# A nanobody against ribosomal protein bS16

A strand tyrosine, offering both an aromatic face and a hydroxyl, marks this site on small ribosomal subunit protein bS16 from Acidimicrobiales. The binder is a 119-residue nanobody. Every structure and outcome here is a computed view of the interface, with nothing measured in a lab.

Target sequence: MSVKLRLVRMGKKKRPTYRVIAADARSPRDGRFIEVLGTYNPVTKVVVEADGTGPSSPADIKIDSEKALKWLRQGAQPTERVRKLLEISGTWDQFKGGSN

Starting binder: QVQLVESGGGMVQPGGSLRLSCAASGFPIQYYYMSWVRRAPGKGPEWVSYIDFLGLTTLYADSVKGRFTISRDNAKNTLYLQMNSLKPEDTALYYCARIDVYSGSFDYWGQGTQVTVSS

Predicted structure:
């Protein structure tokens, strides 16, 4: 069985959120999946202050590193977007540094 | 060093189109939210648009929605803003800005490129 780690779009039309999932590579994209590994909410608040600088809310990135590492170590293949999420969350470095 | 250089501004008649570019150097844009902000004469800054670091989500201010399109080319390390159906109210200095994904703060800005829409 070949497992992929991929994003599934959730949420509302104007406020999409994504789940990071492990799924059988042969399953349809909207079909069954094995496990949820995390979430990604790309929508953030943007506030621009009068001086041309301003804070905005951070992106909401939640990765269950234990679950993600389990699948990665079993040979699961992340899509490029999931790989970027794993890199920015630190899970990818943990996978590379903890090789078995 | 981080640097953002905007270009592509100019004068155009109402209803016209322009494409702005922002060449980034010193960092890979693929790990950052990127944003356009504009400042009209005599007004404070107005957020225009951003694109998330994965390229999955774009967001626009209501005043430009449906007319402007943000995009990026990670291989060229460049951010774009396609501006169609331009109105005199779009006249402004347009800045490209970097957003840190973890803090959500704007941390670097370009010098801006002027867009003037007049008959």
């Amino acid at each position: 069985m070949s497992v992929k780690l991929r994003l599934v779009r959730m949420g509302k039309k104007k406020r999409p959120t994504y789940r990071v999932i492990a799924a059988d590579a042969r399953s349809p994209r909207d079909g069954r999946f094995i496990e949820v590994l995390g979430t990604y909410n790309p929508v953030t608040k943007v506030v621009v202050e009068a001086d041309g600088t301003g804070p905005s809310s951070p992106a909401d990135i939640k990765i269950d590193s234990e679950k993600a590492l389990k699948w990665l170590r079993q040979g699961a293949q992340p899509t490029e977007r999931v790989r970027k999420l794993l890199e920015i969350s630190g899970t990818w470095d943990q996978f590379k540094g903890g090789s078995n | 060093q981080v640097q953002l250089v905007e270009s592509g501004g100019g004068m155009v008649q109402p209803g016209g189109s322009l494409r702005l570019s922002c060449a980034a150097s010193g960092f890979p844009i693929q790990y950052y939210y990127m944003s356009w902000v504009r400042r009209a004469p005599g007004k404070g800054p107005e957020w225009v648009s951003y694109i998330d670091f994965l390229g999955l989500t774009t967001l626009y201010a209501d005043s430009v929605k449906g007319r402007f399109t943000i995009s990026r080319d990670n291989a060229k390390n460049t951010l774009y803003l396609q501006m169609n159906s331009l109105k005199p109210e779009d006249t402004a200095l347009y800045y490209c800005a970097r957003i840190d994904v973890y803090s959500g703060s704007f941390d670097y800005w370009g010098q801006g490129t002027q867009v003037t829409v007049s008959s």

Numbering runs sequentially along each chain, with no antibody scheme. The target's tyrosine is Tyr40, and nearby lies a helix bearing Arg81, Lys84, Leu85, Glu87 and Ile88. Each round makes replacements in the parent, the best binder so far, and is judged against it.

## The flanks of the site

Q: In round 1, what is the verdict on Y31I+Y50N+L56V: tighter, looser or the same binding?

A: Looser, by prediction. In the parent, Tyr31 hydrogen-bonds to target Glu87, Tyr50 rests on target Val46, and Leu56 lies against target Tyr18 and Arg81. The variant cannot be placed reliably, and no single replacement can be blamed.

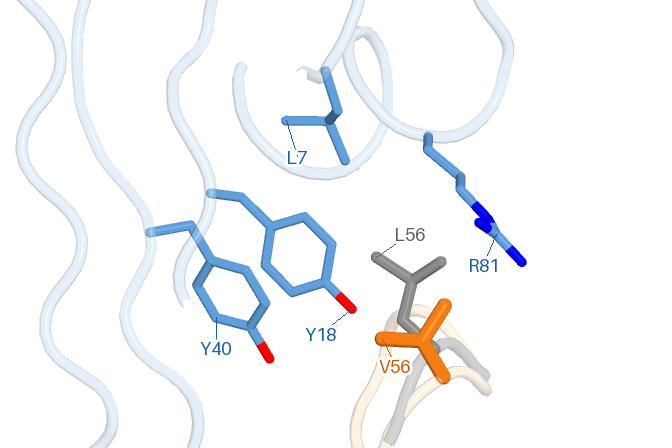
L56V, with the old side chain gray, the new one orange, and target Leu7, Tyr18, Tyr40 and Arg81 blue. Only one of the repeated predictions is pictured each time, with dashes for its possible hydrogen bonds; a bond that most other predictions lack is treated as absent in the text.

Q: Does L56W, in round 2, weaken or strengthen the binder's grip?

A: It weakens the predicted grip. Binder Leu56 fits against target Tyr18 and Arg81, whereas tryptophan leaves the binding mode uncertain. Its broad, rigid ring may suit that space poorly.

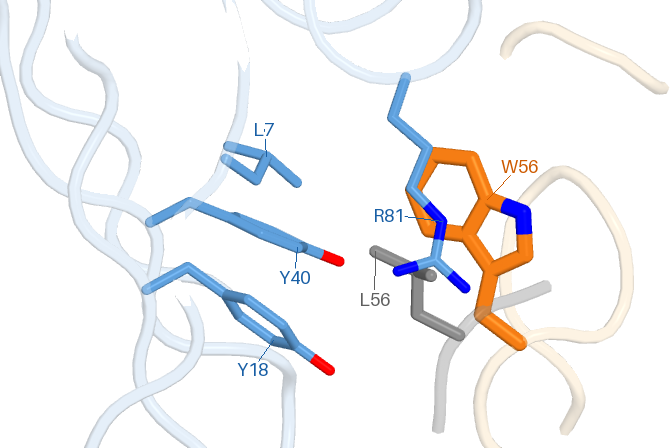
L56W beside target Tyr18, Tyr40 and Arg81.

Q: Would round 3's G104M variant be a stronger or a weaker candidate?

A: Weaker, the model suggests. The backbone of binder Gly104, in CDR3, hydrogen-bonds with target Ser56. No dependable complex emerges with methionine, perhaps because a side chain obstructs that close approach.

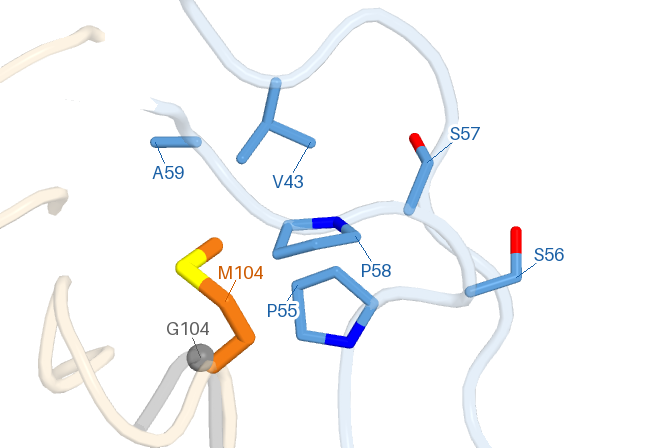
G104M near target Pro55, Ser56, Ser57 and Pro58.

## Around the target's Tyr40

Q: In round 4, does L54K improve, impair or maintain binding?

A: It greatly impairs predicted binding. Binder Leu54, in CDR2, nestles among target Tyr40, Arg81, Lys84 and Leu85, with its backbone hydrogen-bonded to Arg81. The variant has no trustworthy placement, but lysine would presumably spoil the nonpolar packing while bringing positive charge beside positive neighbours.

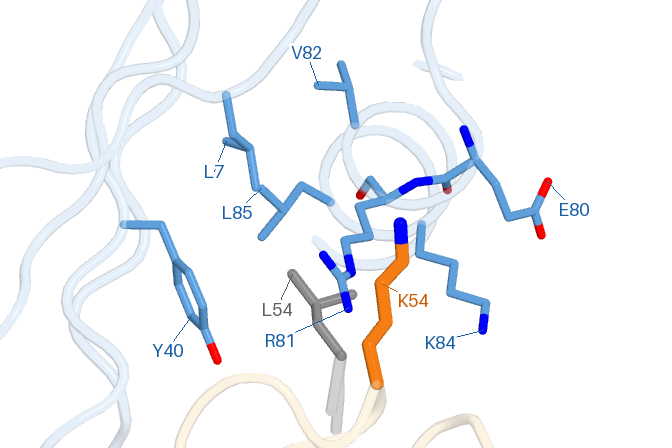
L54K overlaid on the parent's pose, among target Tyr40, Arg81, Lys84 and Leu85.

Q: Is the interaction likely to be reinforced by Y33L in round 5?

A: No, it is predicted to be undermined. Binder Tyr33, in CDR1, hydrogen-bonds to target Tyr40 and leans on target Ala59. Leucine's contacts are unresolved, but its side chain cannot supply that bond.

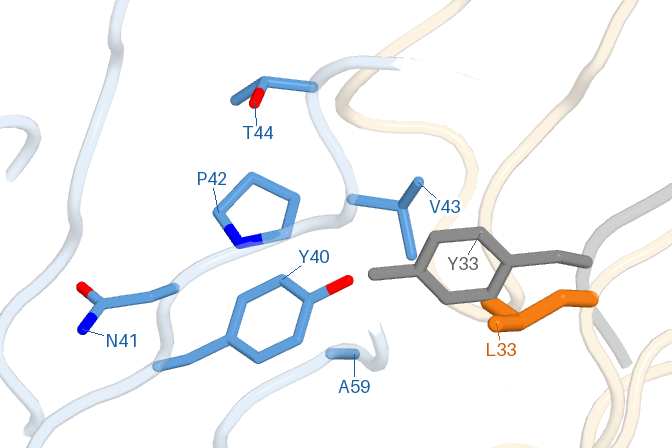
Y33L facing target Tyr40, Pro42 and Ala59.

Q: Does the binder hold the target better with Y33R in round 6?

A: No, worse in the model. Arginine can donate hydrogen bonds, yet it yields no convincing complex. Together with Y33L, this suggests that target Tyr40 and Ala59 favor tyrosine's combination of ring and hydroxyl.

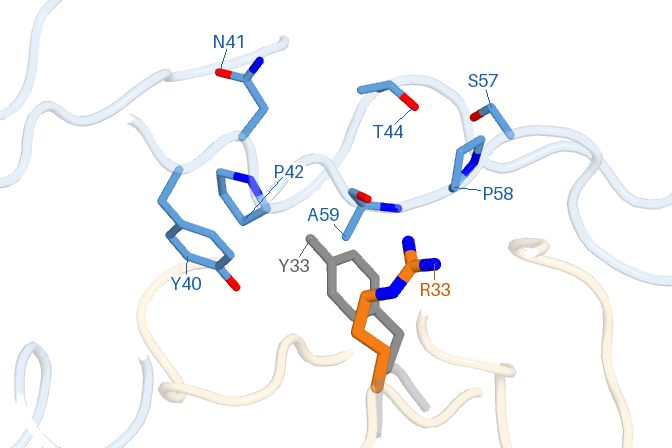
Y33R facing target Tyr40, Pro42, Pro58 and Ala59.

Q: What is round 7's verdict on L54E: tighter, looser or the same?

A: Looser, as computed. The variant's position is uncertain, but the setback is smaller than with lysine. Target Arg81 and Lys84 may make negative charge more tolerable, while neither charged residue replaces leucine's packing against target Tyr40 and Leu85.

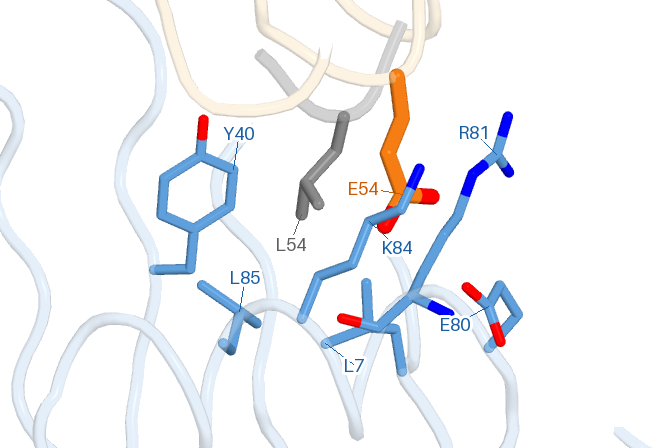
L54E overlaid on the parent's pose, among target Tyr40, Arg81, Lys84 and Leu85.

Q: Does D52L+F53V+L56V weaken or strengthen the grip in round 8?

A: It weakens the modelled grip severely. In the parent's CDR2, Asp52 hydrogen-bonds to target Tyr40, Phe53 spans target Tyr40, Ile61, Leu85 and Ile88, and Leu56 meets target Tyr18 and Arg81. The variant finds no secure position. Losing both a polar partner and hydrophobic bulk is a plausible cause, though the shares cannot be separated.

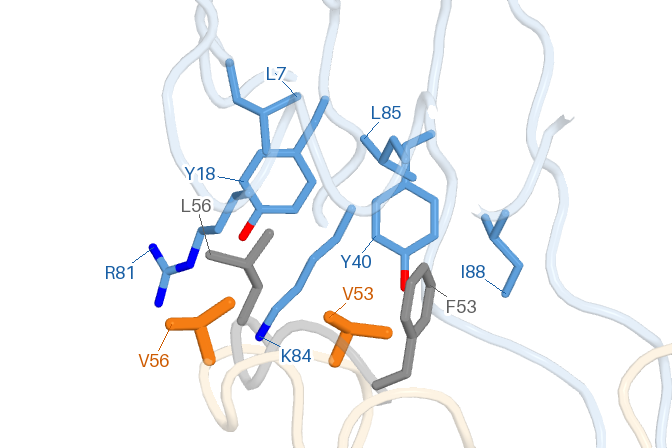
F53V and L56V overlaid on the parent's pose, with target Tyr18, Tyr40, Leu85 and Ile88.

Q: Would L54A+Y102I+S105T make a stronger or a weaker candidate in round 9?

A: Weaker, the prediction suggests. Alanine trims binder Leu54 where it meets the target helix. In CDR3, Tyr102 lies against target Ile88 and hydrogen-bonds to its backbone, while Ser105 only grazes target Gly54 and Pro55. The new contacts are unknown, as is each replacement's part in the loss.

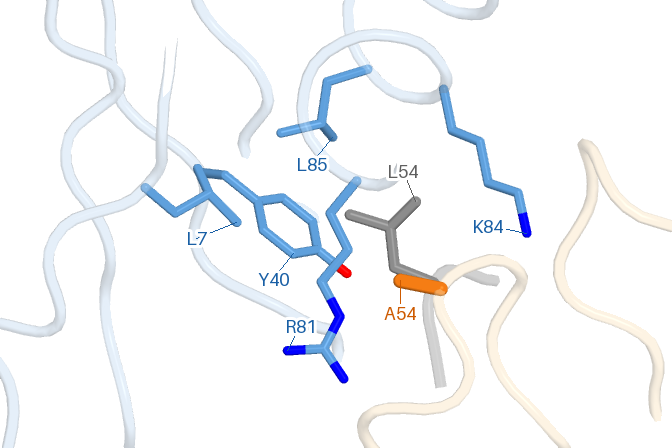
L54A among target Tyr40, Arg81, Lys84 and Leu85.

Q: In round 10, does F53W improve, impair or maintain binding?

A: It is expected to impair binding. Binder Phe53 occupies the nonpolar patch formed by target Tyr40, Ile61, Leu85 and Ile88. Tryptophan gives no reliable arrangement, so an aromatic ring alone seems insufficient, and shape probably matters. The starting design remains the parent.

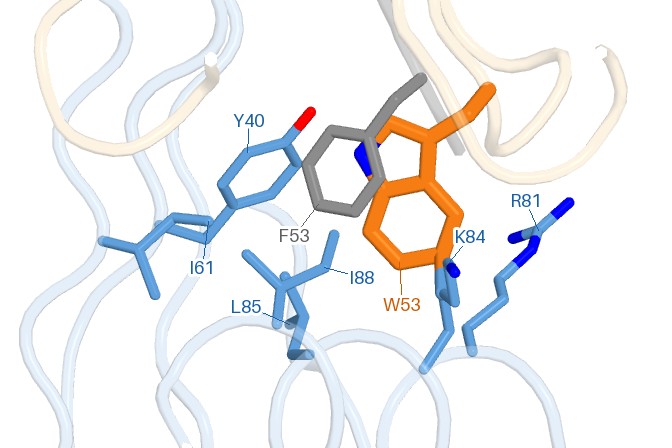
F53W against target Tyr40, Ile61, Leu85 and Ile88.

## The target helix and its surroundings

Q: Is the interaction likely to be reinforced by Q30E in round 11?

A: Yes, it is predicted to be reinforced. Binder Gln30, in CDR1, already rests against target Lys84. Glutamate keeps that contact and adds a salt bridge, the likely source of the gain, since it supplies opposite charge with little change in shape. Elsewhere, binder Phe106 loses touch with target Val46. Q30E is carried forward.

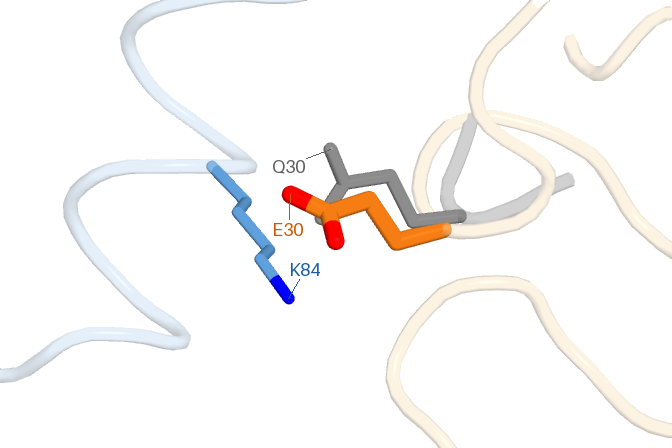
Q30E beside target Lys84.

Q: Does the binder hold the target better with Y31F in round 12?

A: No, predicted binding is probably worse. Binder Tyr31 touches and hydrogen-bonds to target Glu87. Phenylalanine contacts target Lys84 and Glu87 but lacks the hydroxyl for that bond, which may explain the result. Among other shifts, binder Tyr33 moves its contacts from target Pro42 to Val43. The parent keeps Tyr31.

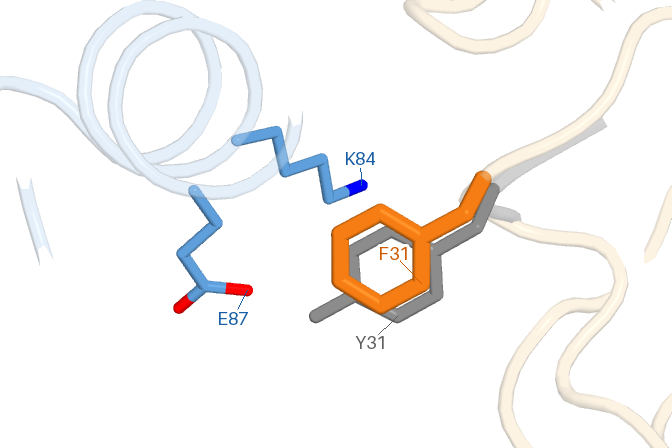
Y31F beside target Lys84 and Glu87.

Q: What is round 13's verdict on G55S+T57V+Y102F: tighter, looser or the same?

A: Tighter, by prediction. Binder Ser55 only brushes target Arg81, as glycine did. Binder Val57 keeps threonine's contact with target Pro42, and binder Phe102 stays on target Ile88 while giving up the hydrogen bond to its backbone. Binder Leu56 now reaches target Tyr40, although binder Glu30 comes near the like charge of target Glu80. Nonpolar side chains may better suit proline and isoleucine, but no replacement earns individual credit. All three enter the parent.

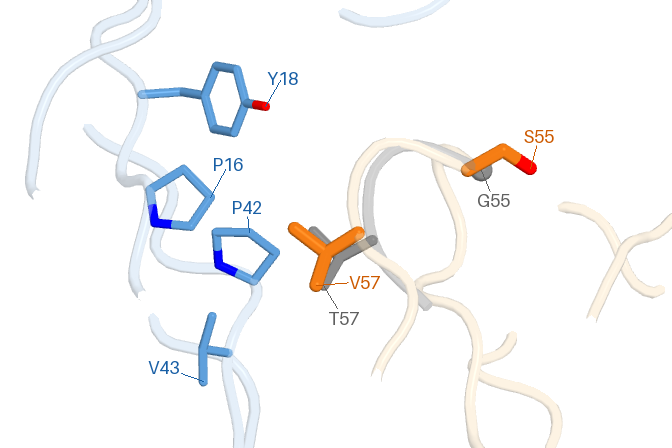
T57V and G55S near target Pro16, Tyr18, Pro42 and Val43.

## The target loops and central patch

Q: Does F106K weaken or strengthen the grip in round 14?

A: It strengthens the computed grip. Binder Phe106, in CDR3, lies on target Val46 and Val48 in the parent. Lysine instead runs along target Thr53 and hydrogen-bonds to the backbone of target Thr53 and Pro55, whose carbonyls plausibly suit a long, flexible donor. Binder Val37 also gains contact with target Thr53, and binder Phe102 with target Ile61. F106K is kept.

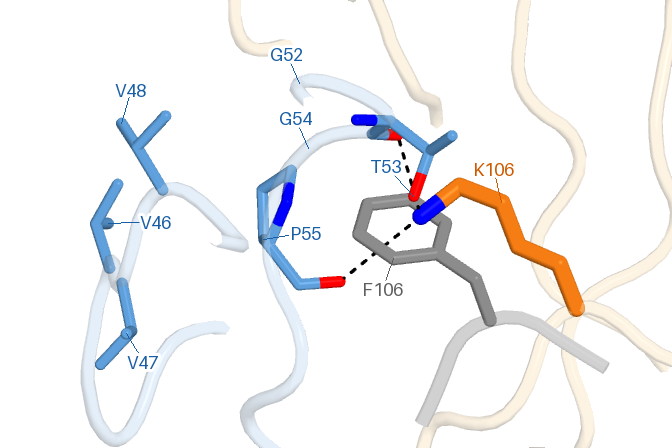
F106K with target Val46, Val48, Thr53 and Pro55.

Q: Would F53N+L56V+K106N make a stronger or a weaker candidate in round 15?

A: Much weaker, the model suggests. The binder gives up Phe53's ring on the nonpolar patch, shortens Leu56 beside target Tyr18, Tyr40 and Arg81, and loses Lys106's reach toward the target loop. Any of these could matter, and the complex is too uncertain to say more.

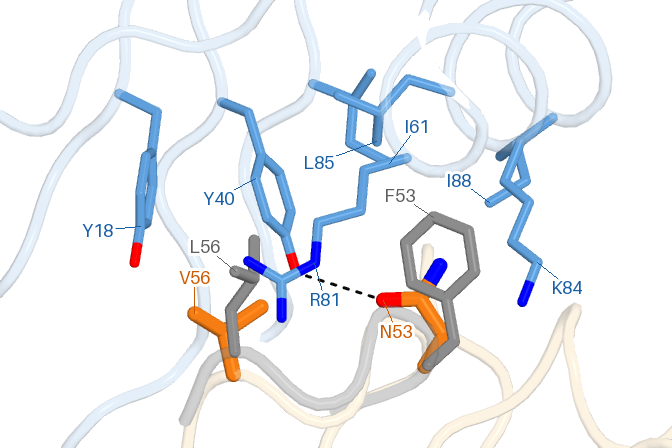
F53N and L56V near target Tyr18, Tyr40, Ile61 and Leu85.

Q: In round 16, does D52I improve, impair or maintain binding?

A: It sharply impairs predicted binding. Isoleucine preserves binder Asp52's contact with target Pro42 but loses the hydrogen bond to target Tyr40. Binder Tyr33 also leaves target Ala59, binder Phe53 leaves target Ile61, and binder Leu54 loses its backbone bond to target Arg81. The aspartate therefore seems to hold its neighbours in register.

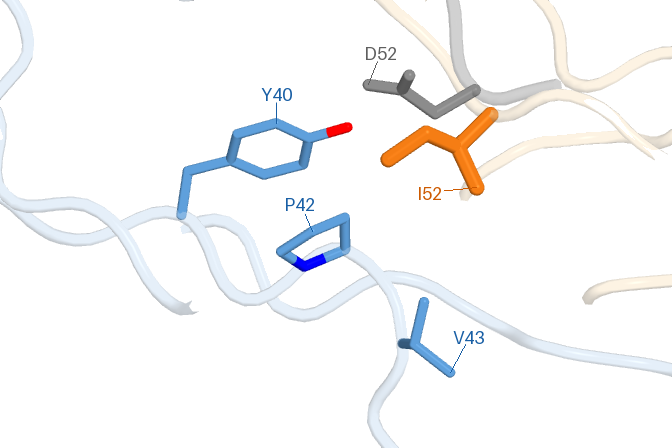
D52I beside target Tyr40, Pro42 and Val43.

Q: Is the interaction likely to be reinforced by Y50F in round 17?

A: No, it is predicted to stay about as it is. Binder Tyr50 rests on target Pro55 in this parent, whereas phenylalanine only skims target Val43. Neither the hydroxyl nor that proline contact appears to contribute much. The parent is unchanged.

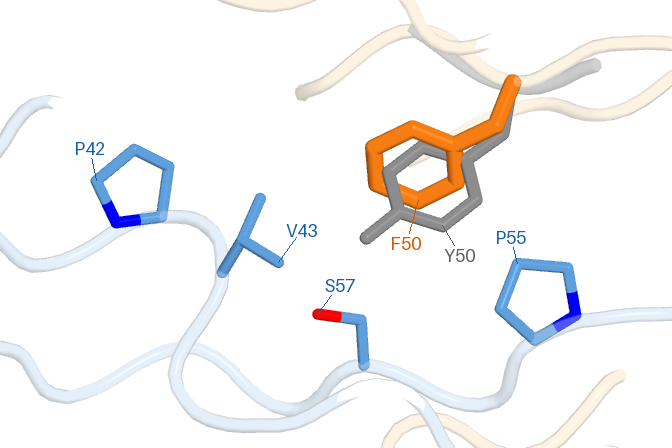
Y50F near target Pro42, Val43, Pro55 and Ser57.

Q: Does the binder hold the target better with Y33E+L54D+K106I in round 18?

A: No, far worse in the model. Acids replace binder Tyr33 and Leu54, both partners of target Tyr40, and isoleucine cannot make lysine's side-chain hydrogen bonds to target Thr53 and Pro55. No credible placement results. This agrees with earlier losses at binder positions 33 and 54 without isolating a cause.

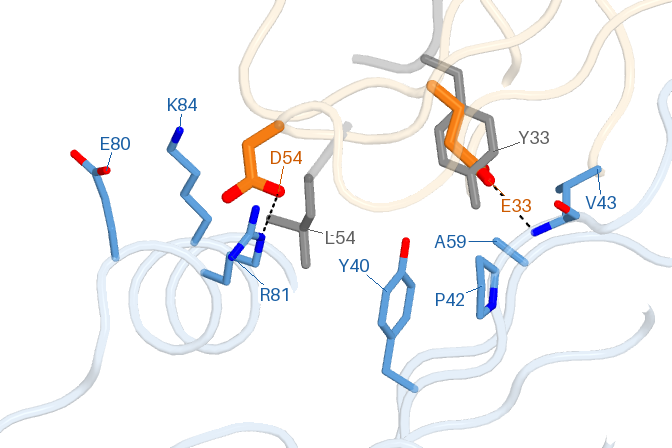
L54D and Y33E with target Tyr40, Pro42, Ala59 and Arg81.

Q: What is round 19's verdict on V101Y: tighter, looser or the same?

A: Much looser, as computed. Binder Val101, in CDR3, shares a backbone hydrogen bond with target Ala59 and touches target Ile88. Tyrosine keeps both and adds packing against target Ala59 and Ile61. However, binder Phe102 loses target Ile61 and Ile88, and binder Phe53 loses target Lys84. The larger ring seems to gain its contacts by displacing its neighbours, and it is not kept.

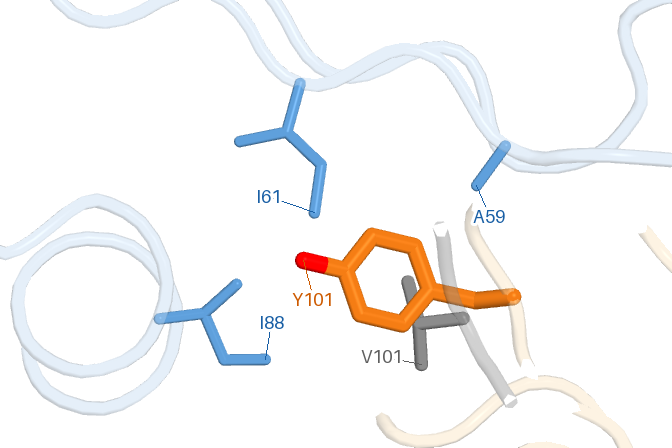
V101Y against target Ala59, Ile61 and Ile88.

## The whole interface

The best design comes from round 14 and carries Q30E+G55S+T57V+Y102F+F106K. Its predicted binding is far better than the starting design's, and its interface is modelled with confidence.

Final binder: QVQLVESGGGMVQPGGSLRLSCAASGFPIEYYYMSWVRRAPGKGPEWVSYIDFLSLVTLYADSVKGRFTISRDNAKNTLYLQMNSLKPEDTALYYCARIDVFSGSKDYWGQGTQVTVSS

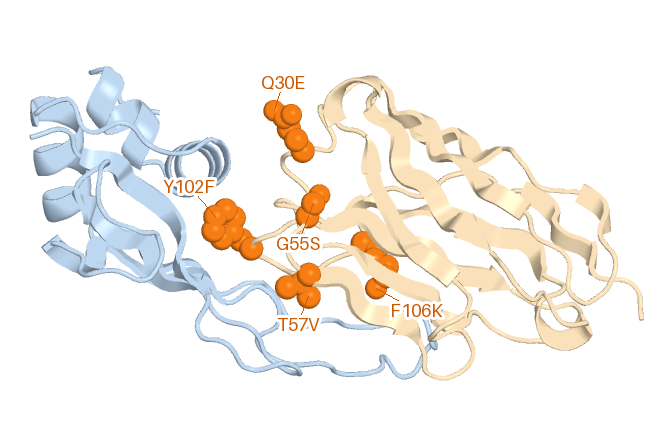
The final complex, with the target pale blue, the binder pale orange, and side chains that differ from the start as orange spheres.

The predictions favor a binder that serves both sides of target Tyr40's chemistry. Binder Tyr33 and Asp52 supply hydrogen bonds, while binder Phe53, Leu54 and Leu56 supply closely fitted nonpolar side chains spanning that tyrosine and the helix.

Around this core, they favor an acid at binder position 30 for target Lys84, probably a tyrosine at 31 for target Glu87, and a long hydrogen-bond donor at 106 for the target loop's backbone. Near target Ile88, a compact binder Val101 appears to leave room for Phe102, which is supported only as a set with Ser55 and Val57. Binder position 50 accepts either tyrosine or phenylalanine.

In the binder, the predictions argue against charge at 54, tryptophan at 53 or 56, leucine or arginine at 33, isoleucine at 52, and added bulk at 101 or 104.